# Designing a minibinder for DNA polymerase III subunit chi

This site on DNA polymerase III subunit chi mixes two kinds of chemistry: nonpolar side chains that favor burial lie beside positively charged arginines that need water or polar partners. A 77-residue helical minibinder has to accommodate both.

The target sequence is: MTRIDFYSNAEPKLQVACQLVARIVQQGLRVFVYAPDENTARTFDELLRTYQPVGFILGFTARHALSSETPVVIACGDVEMVHRQVMVNLHADSPPSFSRFERLVELVGLGDDDRQLARSRFRFYRDRGYEINHYDLSKASI

The starting binder is: SEKEAELRNLIGQMALDLPDENYEAEEELVEAVEEGRAPAELEEVIEEIERAGEESKDEEAKRLRREYLRKIRAVLQ

The predicted pose of the binder on its target:
């Protein structure tokens, strides 16, 4: 059953997400990043390149699927999933296929609107009985 | 420590799940855990959170808070 990891005080959110993805890839795991739109996906791709020498970032359309050789997939729509190890959610809503992954990473920024949206996602997972862990980044570094 | 990490995990989940009703007491609890205060001092803060929360008219929030506090107390033992 999917394990849900919430990282609070994740500011700036995309930079924190990049640091987490880089760490997860260094552990030998593959990551699927669910982005809300193409601009976010491209911004994340550019930022990730400063943290990762592996340099493979992907497809902003539903038709781009990555090979098993690619450690990170960034998608902003329906994409055929090749890896089911870790999903990182950058969307405001709970990802449609998150339960197919072993681990889901959630990020909570400092803004009130973002906290309210994250609370809704948290309650969604809690009500369904998922294991949830919480990490406060104001007290620790990644 | 593993105990400190689990306490911070549970307190963080409680703060995210529930409305900001007892924010000051929850912050005090986090500080007390980080400072390594004695379990008796932590229990005093927990009791204050519990007492204040029982005055709420939100029955679901009261139920959830009781469950979180039960889990937190279990880690302290």

All structures and binding effects here are computed predictions, and none is a measurement. Each design is built from and compared with the best so far, called the reference. Phe6, Ser8 and residues numbered above 100 belong to the target; the others named belong to the binder.

## 1. L16F and Y23K

In what direction, if any, do L16F and Y23K move binding? Sharply upward, the prediction says, and this design becomes the reference.

In the binder's first helix, Leu16 rests against target Phe6, Arg119 and Phe122. Phe16 trades Phe6 for Val108 and Ala118, keeping its backbone hydrogen bond to Arg119. Elsewhere, Asn9 gains contact with Asn133, and Glu34 loses its salt bridge to Lys139. Position 23 makes no lasting target contact, so a better-fitting ring at 16 is the likelier explanation, though neither mutation is tested alone.

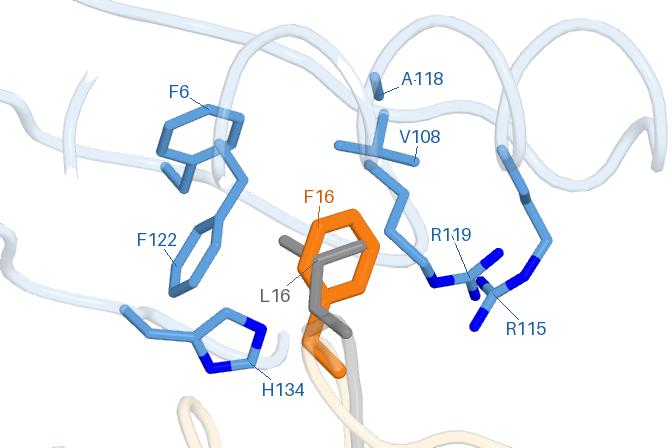
L16F near Val108, Ala118 and Phe122, with the old side chain gray, the new one orange and target residues blue. Each close-up shows one of several predicted models, with close polar atoms joined by dashes; only those that persist from model to model count as bonds in the text.

## 2. F16L, D17E and Y68D

Would F16L, D17E and Y68D compromise the binder's hold? Yes, severely, according to the prediction.

Leu16 loses Ala118. Next door, Asp17 forms salt bridges with Arg123 and Arg126, whereas the longer Glu17 retains only the latter. Asp68 adds a bridge to Arg126 where tyrosine only grazes the target, but new charge pairs apparently cannot offset the losses.

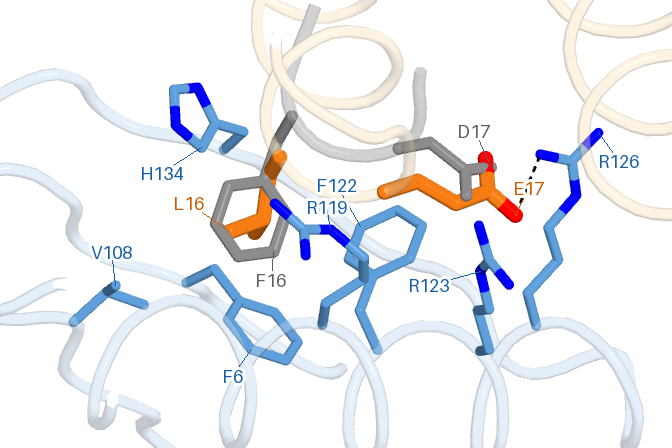
F16L and D17E beside target Phe122, Arg123 and Arg126.

## 3. F16L, D17M and E34K

Can you tell whether F16L, D17M and E34K hurt the interaction? They are predicted to hurt it badly.

Leu16 packs only against Phe122. Uncharged Met17 touches Phe122 and Arg123 but cannot form salt bridges, and Lys34 gives up a faint contact with Lys139. Poorer packing and lost charge pairing plausibly both contribute.

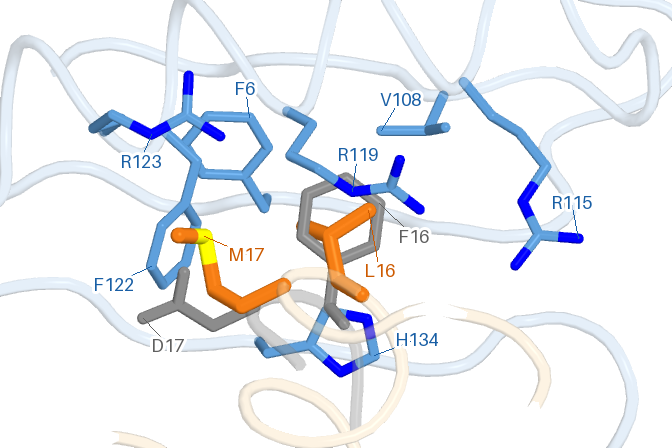
F16L and D17M with target Arg119, Phe122 and Arg123.

## 4. R8K and D20L

Do R8K and D20L hurt or help? They hurt predicted binding greatly.

Neither position 8, in the first helix, nor 20, in the following loop, holds the target before or after. Pro19 stops packing against Arg119, but the contacts hardly explain so large a drop.

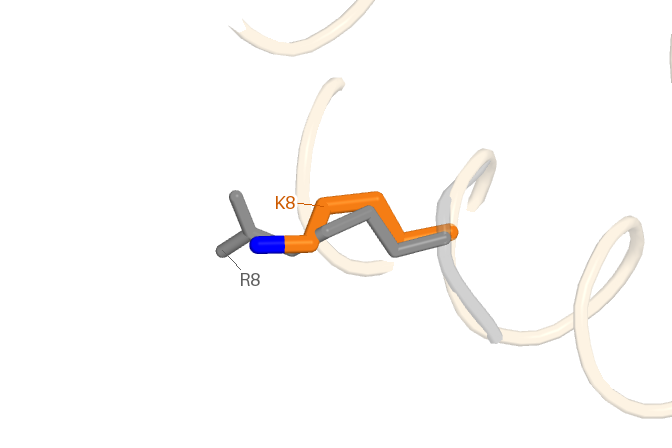
R8K, with no target residue near enough to draw.

## 5. F16L and L64K

If built, would a design with F16L and L64K beat the reference? No, it is expected to fall far short.

Leu16 loses the packing against Val108, Ala118 and Arg119. In the fourth helix, Lys64 lies against Arg126 as leucine does, but brings positive charge close to Arg123 and Arg126, probably adding repulsion.

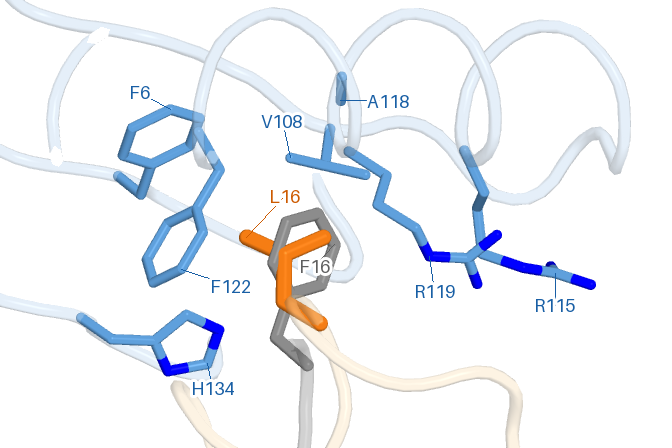
F16L among target Phe6, Val108, Ala118 and Phe122.

## 6. R8K, A15K and E27D

Which way, if any, do R8K, A15K and E27D shift binding? Predicted binding stays about level, and the reference stands.

These positions in the first two helices have no stable target contact with either set of side chains, which fits the result.

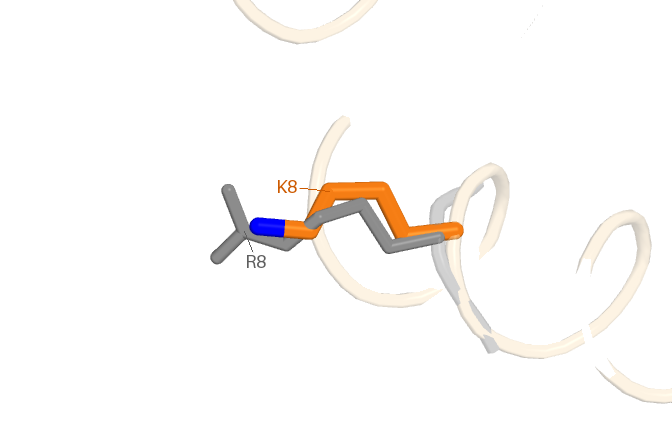
R8K, shown without any target residue in range.

## 7. A15K, D20L and E27D

Would A15K, D20L and E27D loosen the binder's hold? No, the modelled hold tightens, and all three carry forward into the new reference.

None of these positions steadily engages the target before or after, so contacts do not explain the gain. D20L also appears in design 4 and the other two in design 6, a reminder that a mutation's effect may depend on its companions.

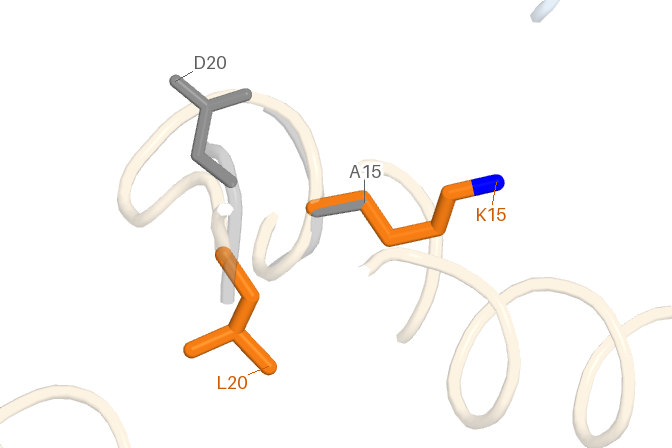
A15K and D20L, with no target residue close enough to show.

## 8. N9T, D17E and E34Q

Are N9T, D17E and E34Q likely to harm the interaction? Yes, the predicted harm is large.

In the reference, Asn9 hydrogen-bonds to the backbone of His134 in a target strand, Asp17 pairs with arginines, and Glu34 brushes Lys139. The variant cannot be placed reliably on the target, so its contacts are unknown. Altered reach at 9 and 17 may be responsible.

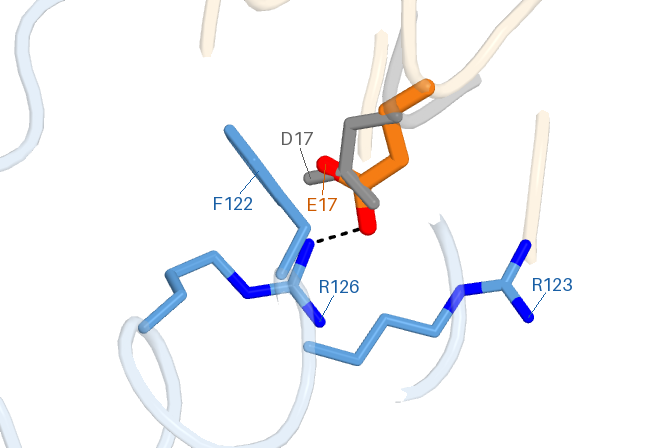
D17E near target Phe122, Arg123 and Arg126.

## 9. N9S and F16D

Would you say N9S and F16D help or hurt? They hurt computed binding severely.

No dependable bound arrangement emerges. Serine may be too short to reach the His134 backbone, while aspartate would put a charge where Phe16 meets nonpolar Val108, Ala118 and Phe122.

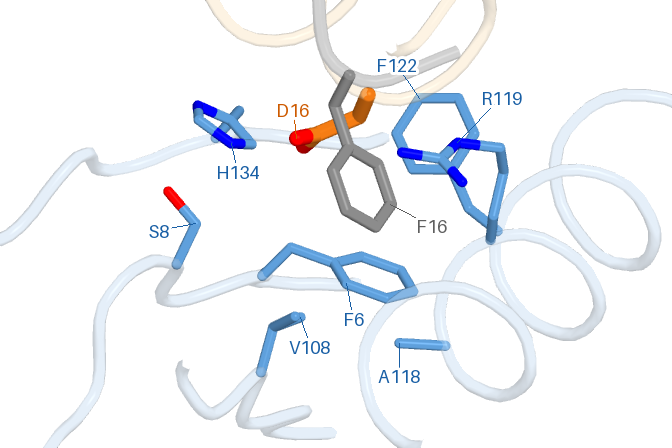
F16D laid onto the earlier design's pose, near target Val108, Ala118 and Phe122.

## 10. G12Y and P19Q

Would a binder carrying G12Y and P19Q outdo the reference? No, it is predicted to trail far behind.

Gly12 scarcely meets His134, whereas Tyr12 lies against His134 and Asp136. Gln19 keeps proline's contact with Arg119. New polar contacts appear elsewhere, but Asp17 loses its packing against Arg126. Added bulk or a looser loop may disturb the fit.

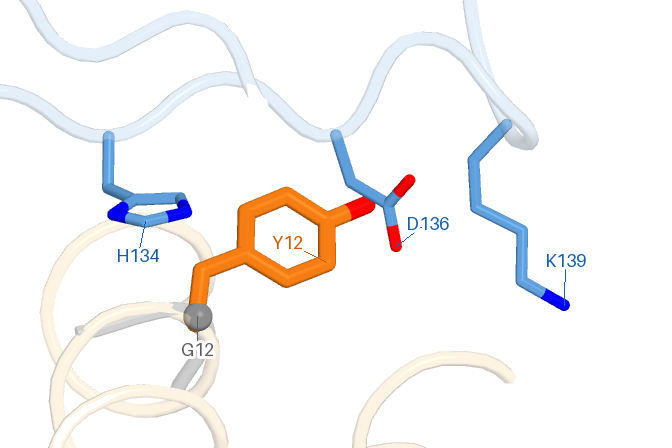
G12Y beside target His134, Asp136 and Lys139.

## 11. N9T and F16D

Where, if anywhere, do N9T and F16D take binding? Steeply downward, in the prediction.

The complex is too uncertain to read contacts from. As in design 9, the mutations threaten both the hydrogen bond to His134 and the nonpolar packing at 16, and their costs cannot be separated.

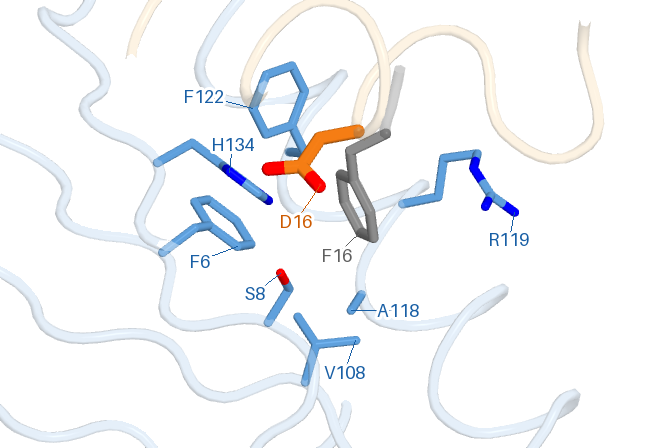
F16D overlaid on the earlier design's pose, with target Val108, Arg119 and Phe122.

## 12. F16W, E34Y and L64W

Would F16W, E34Y and L64W weaken the binder's grip? Yes, the modelled grip weakens, though less drastically than in design 11.

Trp16 keeps phenylalanine's partners and adds Phe6 and Arg115. Tyr34 settles against Lys139, Trp64 stays on Arg126, and Glu60 gains a salt bridge to Arg126. These extra contacts do not explain the decline; perhaps the larger rings fit with some strain.

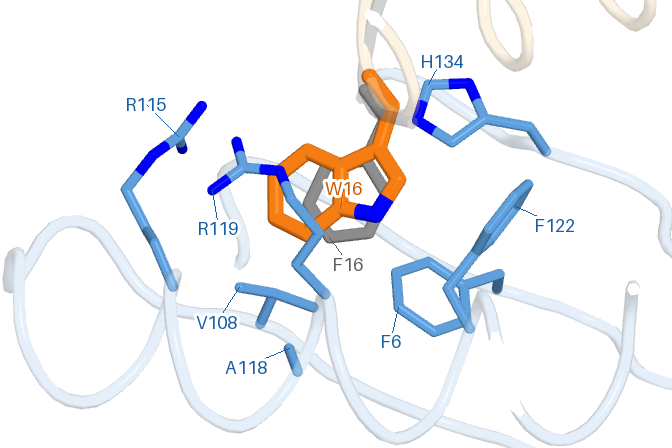
F16W among target Phe6, Val108, Arg115 and Phe122.

## 13. F16L and D17E

Can you judge whether F16L and D17E damage the interaction? They do, heavily, by prediction.

Leu16 again loses Ala118, and Glu17 loses the salt bridge to Arg123. Gln13 also stops packing against Ile132, and Leu64 against Arg126. This suggests that the drop in design 2 does not require Y68D.

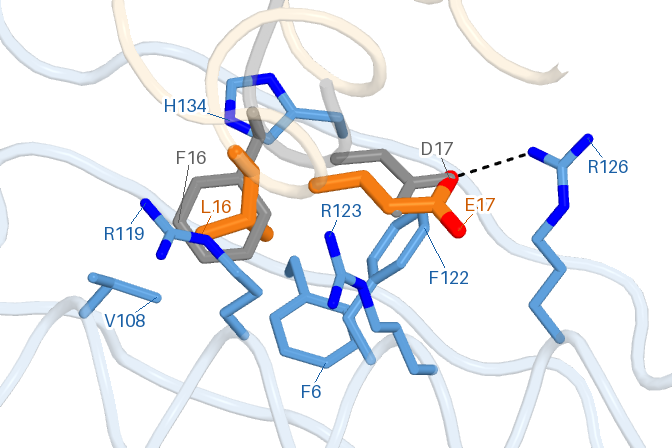
F16L and D17E with target Val108, Phe122, Arg123 and Arg126.

## 14. D17S and P19A

Are D17S and P19A a help or a hindrance? They are a major hindrance to predicted binding.

Neutral Ser17 loses the salt bridges and only skims the target, while Ala19 retains little of proline's contact with Arg119. Both changes plausibly leave the target's arginines less well partnered.

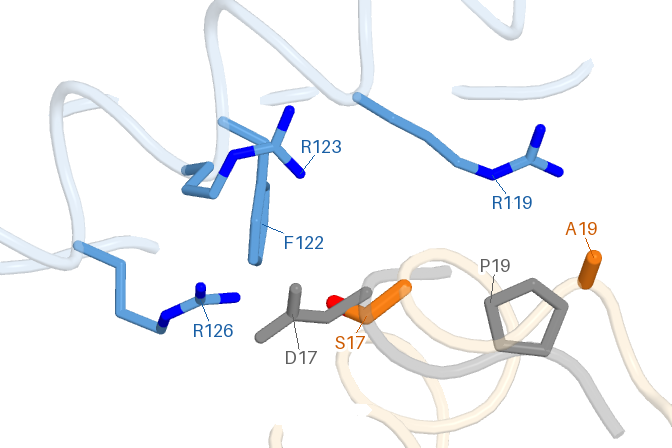
D17S and P19A near target Arg119, Arg123 and Arg126.

## 15. D17R, L64K and Y68F

Assuming it were made, would a design with D17R, L64K and Y68F surpass the reference? No, its expected binding is far weaker.

No trustworthy pose is found. Arg17 and Lys64 would bring positive charges toward Arg123 and Arg126, probably replacing Asp17's attraction with repulsion. The effect of removing the hydroxyl from peripheral Tyr68 is unknown.

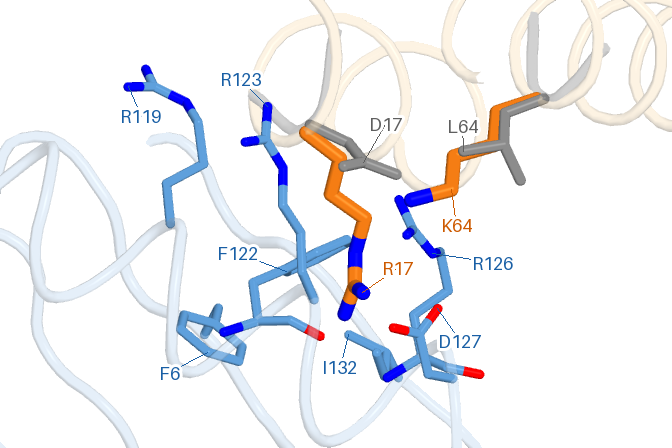
D17R and L64K laid onto the earlier design's pose, beside target Arg123, Arg126 and Asp127.

## 16. N9S, F16W and D17V

In which direction, if any, do N9S, F16W and D17V push binding? Far downward, as computed.

The binder's placement is unresolved. Valine cannot supply Asp17's salt bridges, serine may miss His134, and tryptophan may crowd the space around Phe122, but no single cause is isolated.

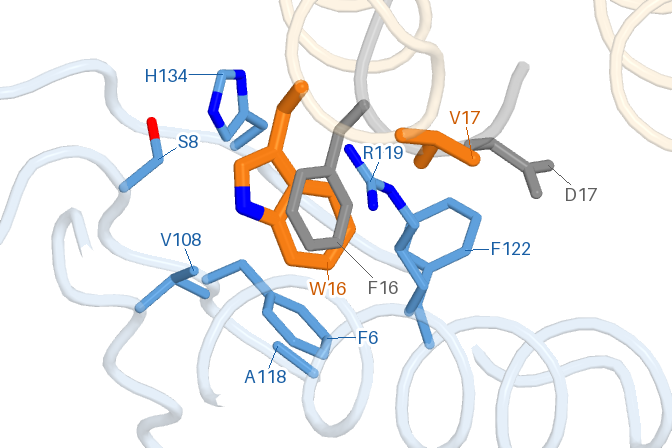
F16W and D17V near target Val108, Arg119 and Phe122.

## What this target wants

Design 7 is the best overall, carrying A15K, L16F, D20L, Y23K and E27D. It is predicted to bind far better than the start, with a confidently modelled interface.

Its sequence is: SEKEAELRNLIGQMKFDLPLENKEAEDELVEAVEEGRAPAELEEVIEEIERAGEESKDEEAKRLRREYLRKIRAVLQ

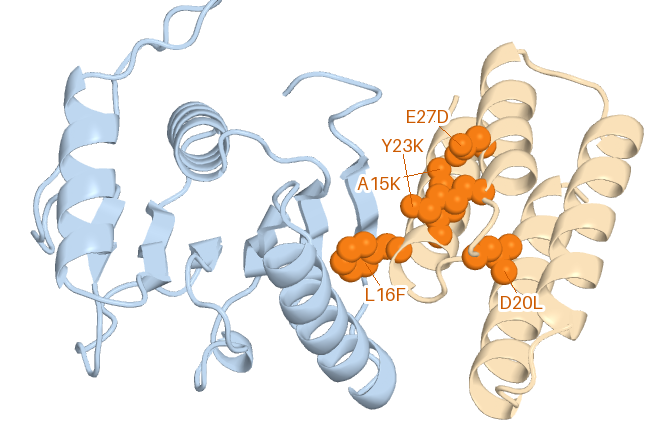
The final complex, with the target pale blue, the binder pale orange and side chains that differ from the start as orange spheres.

The predictions favor an interface carried by the binder's first helix. Phenylalanine at 16 fits against target Val108, Ala118, Arg119 and Phe122, while a short, negative aspartate at 17 pairs with Arg123 and Arg126. The amides Asn9 and Gln13 hydrogen-bond to the target backbone at His134 and Ile132. Nonpolar Pro19 and Leu64 add packing against Arg119 and Arg126.

Because the mutations come in combinations, individual preferences remain inferences. The predictions disfavor designs with leucine, aspartate or tryptophan at 16, any tested replacement for Asp17 (even glutamate), or lysine at 64. They also advise caution about shortening Asn9, enlarging Gly12 or replacing Pro19. Overall, they favor matching size and charge to this site over simply adding contacts.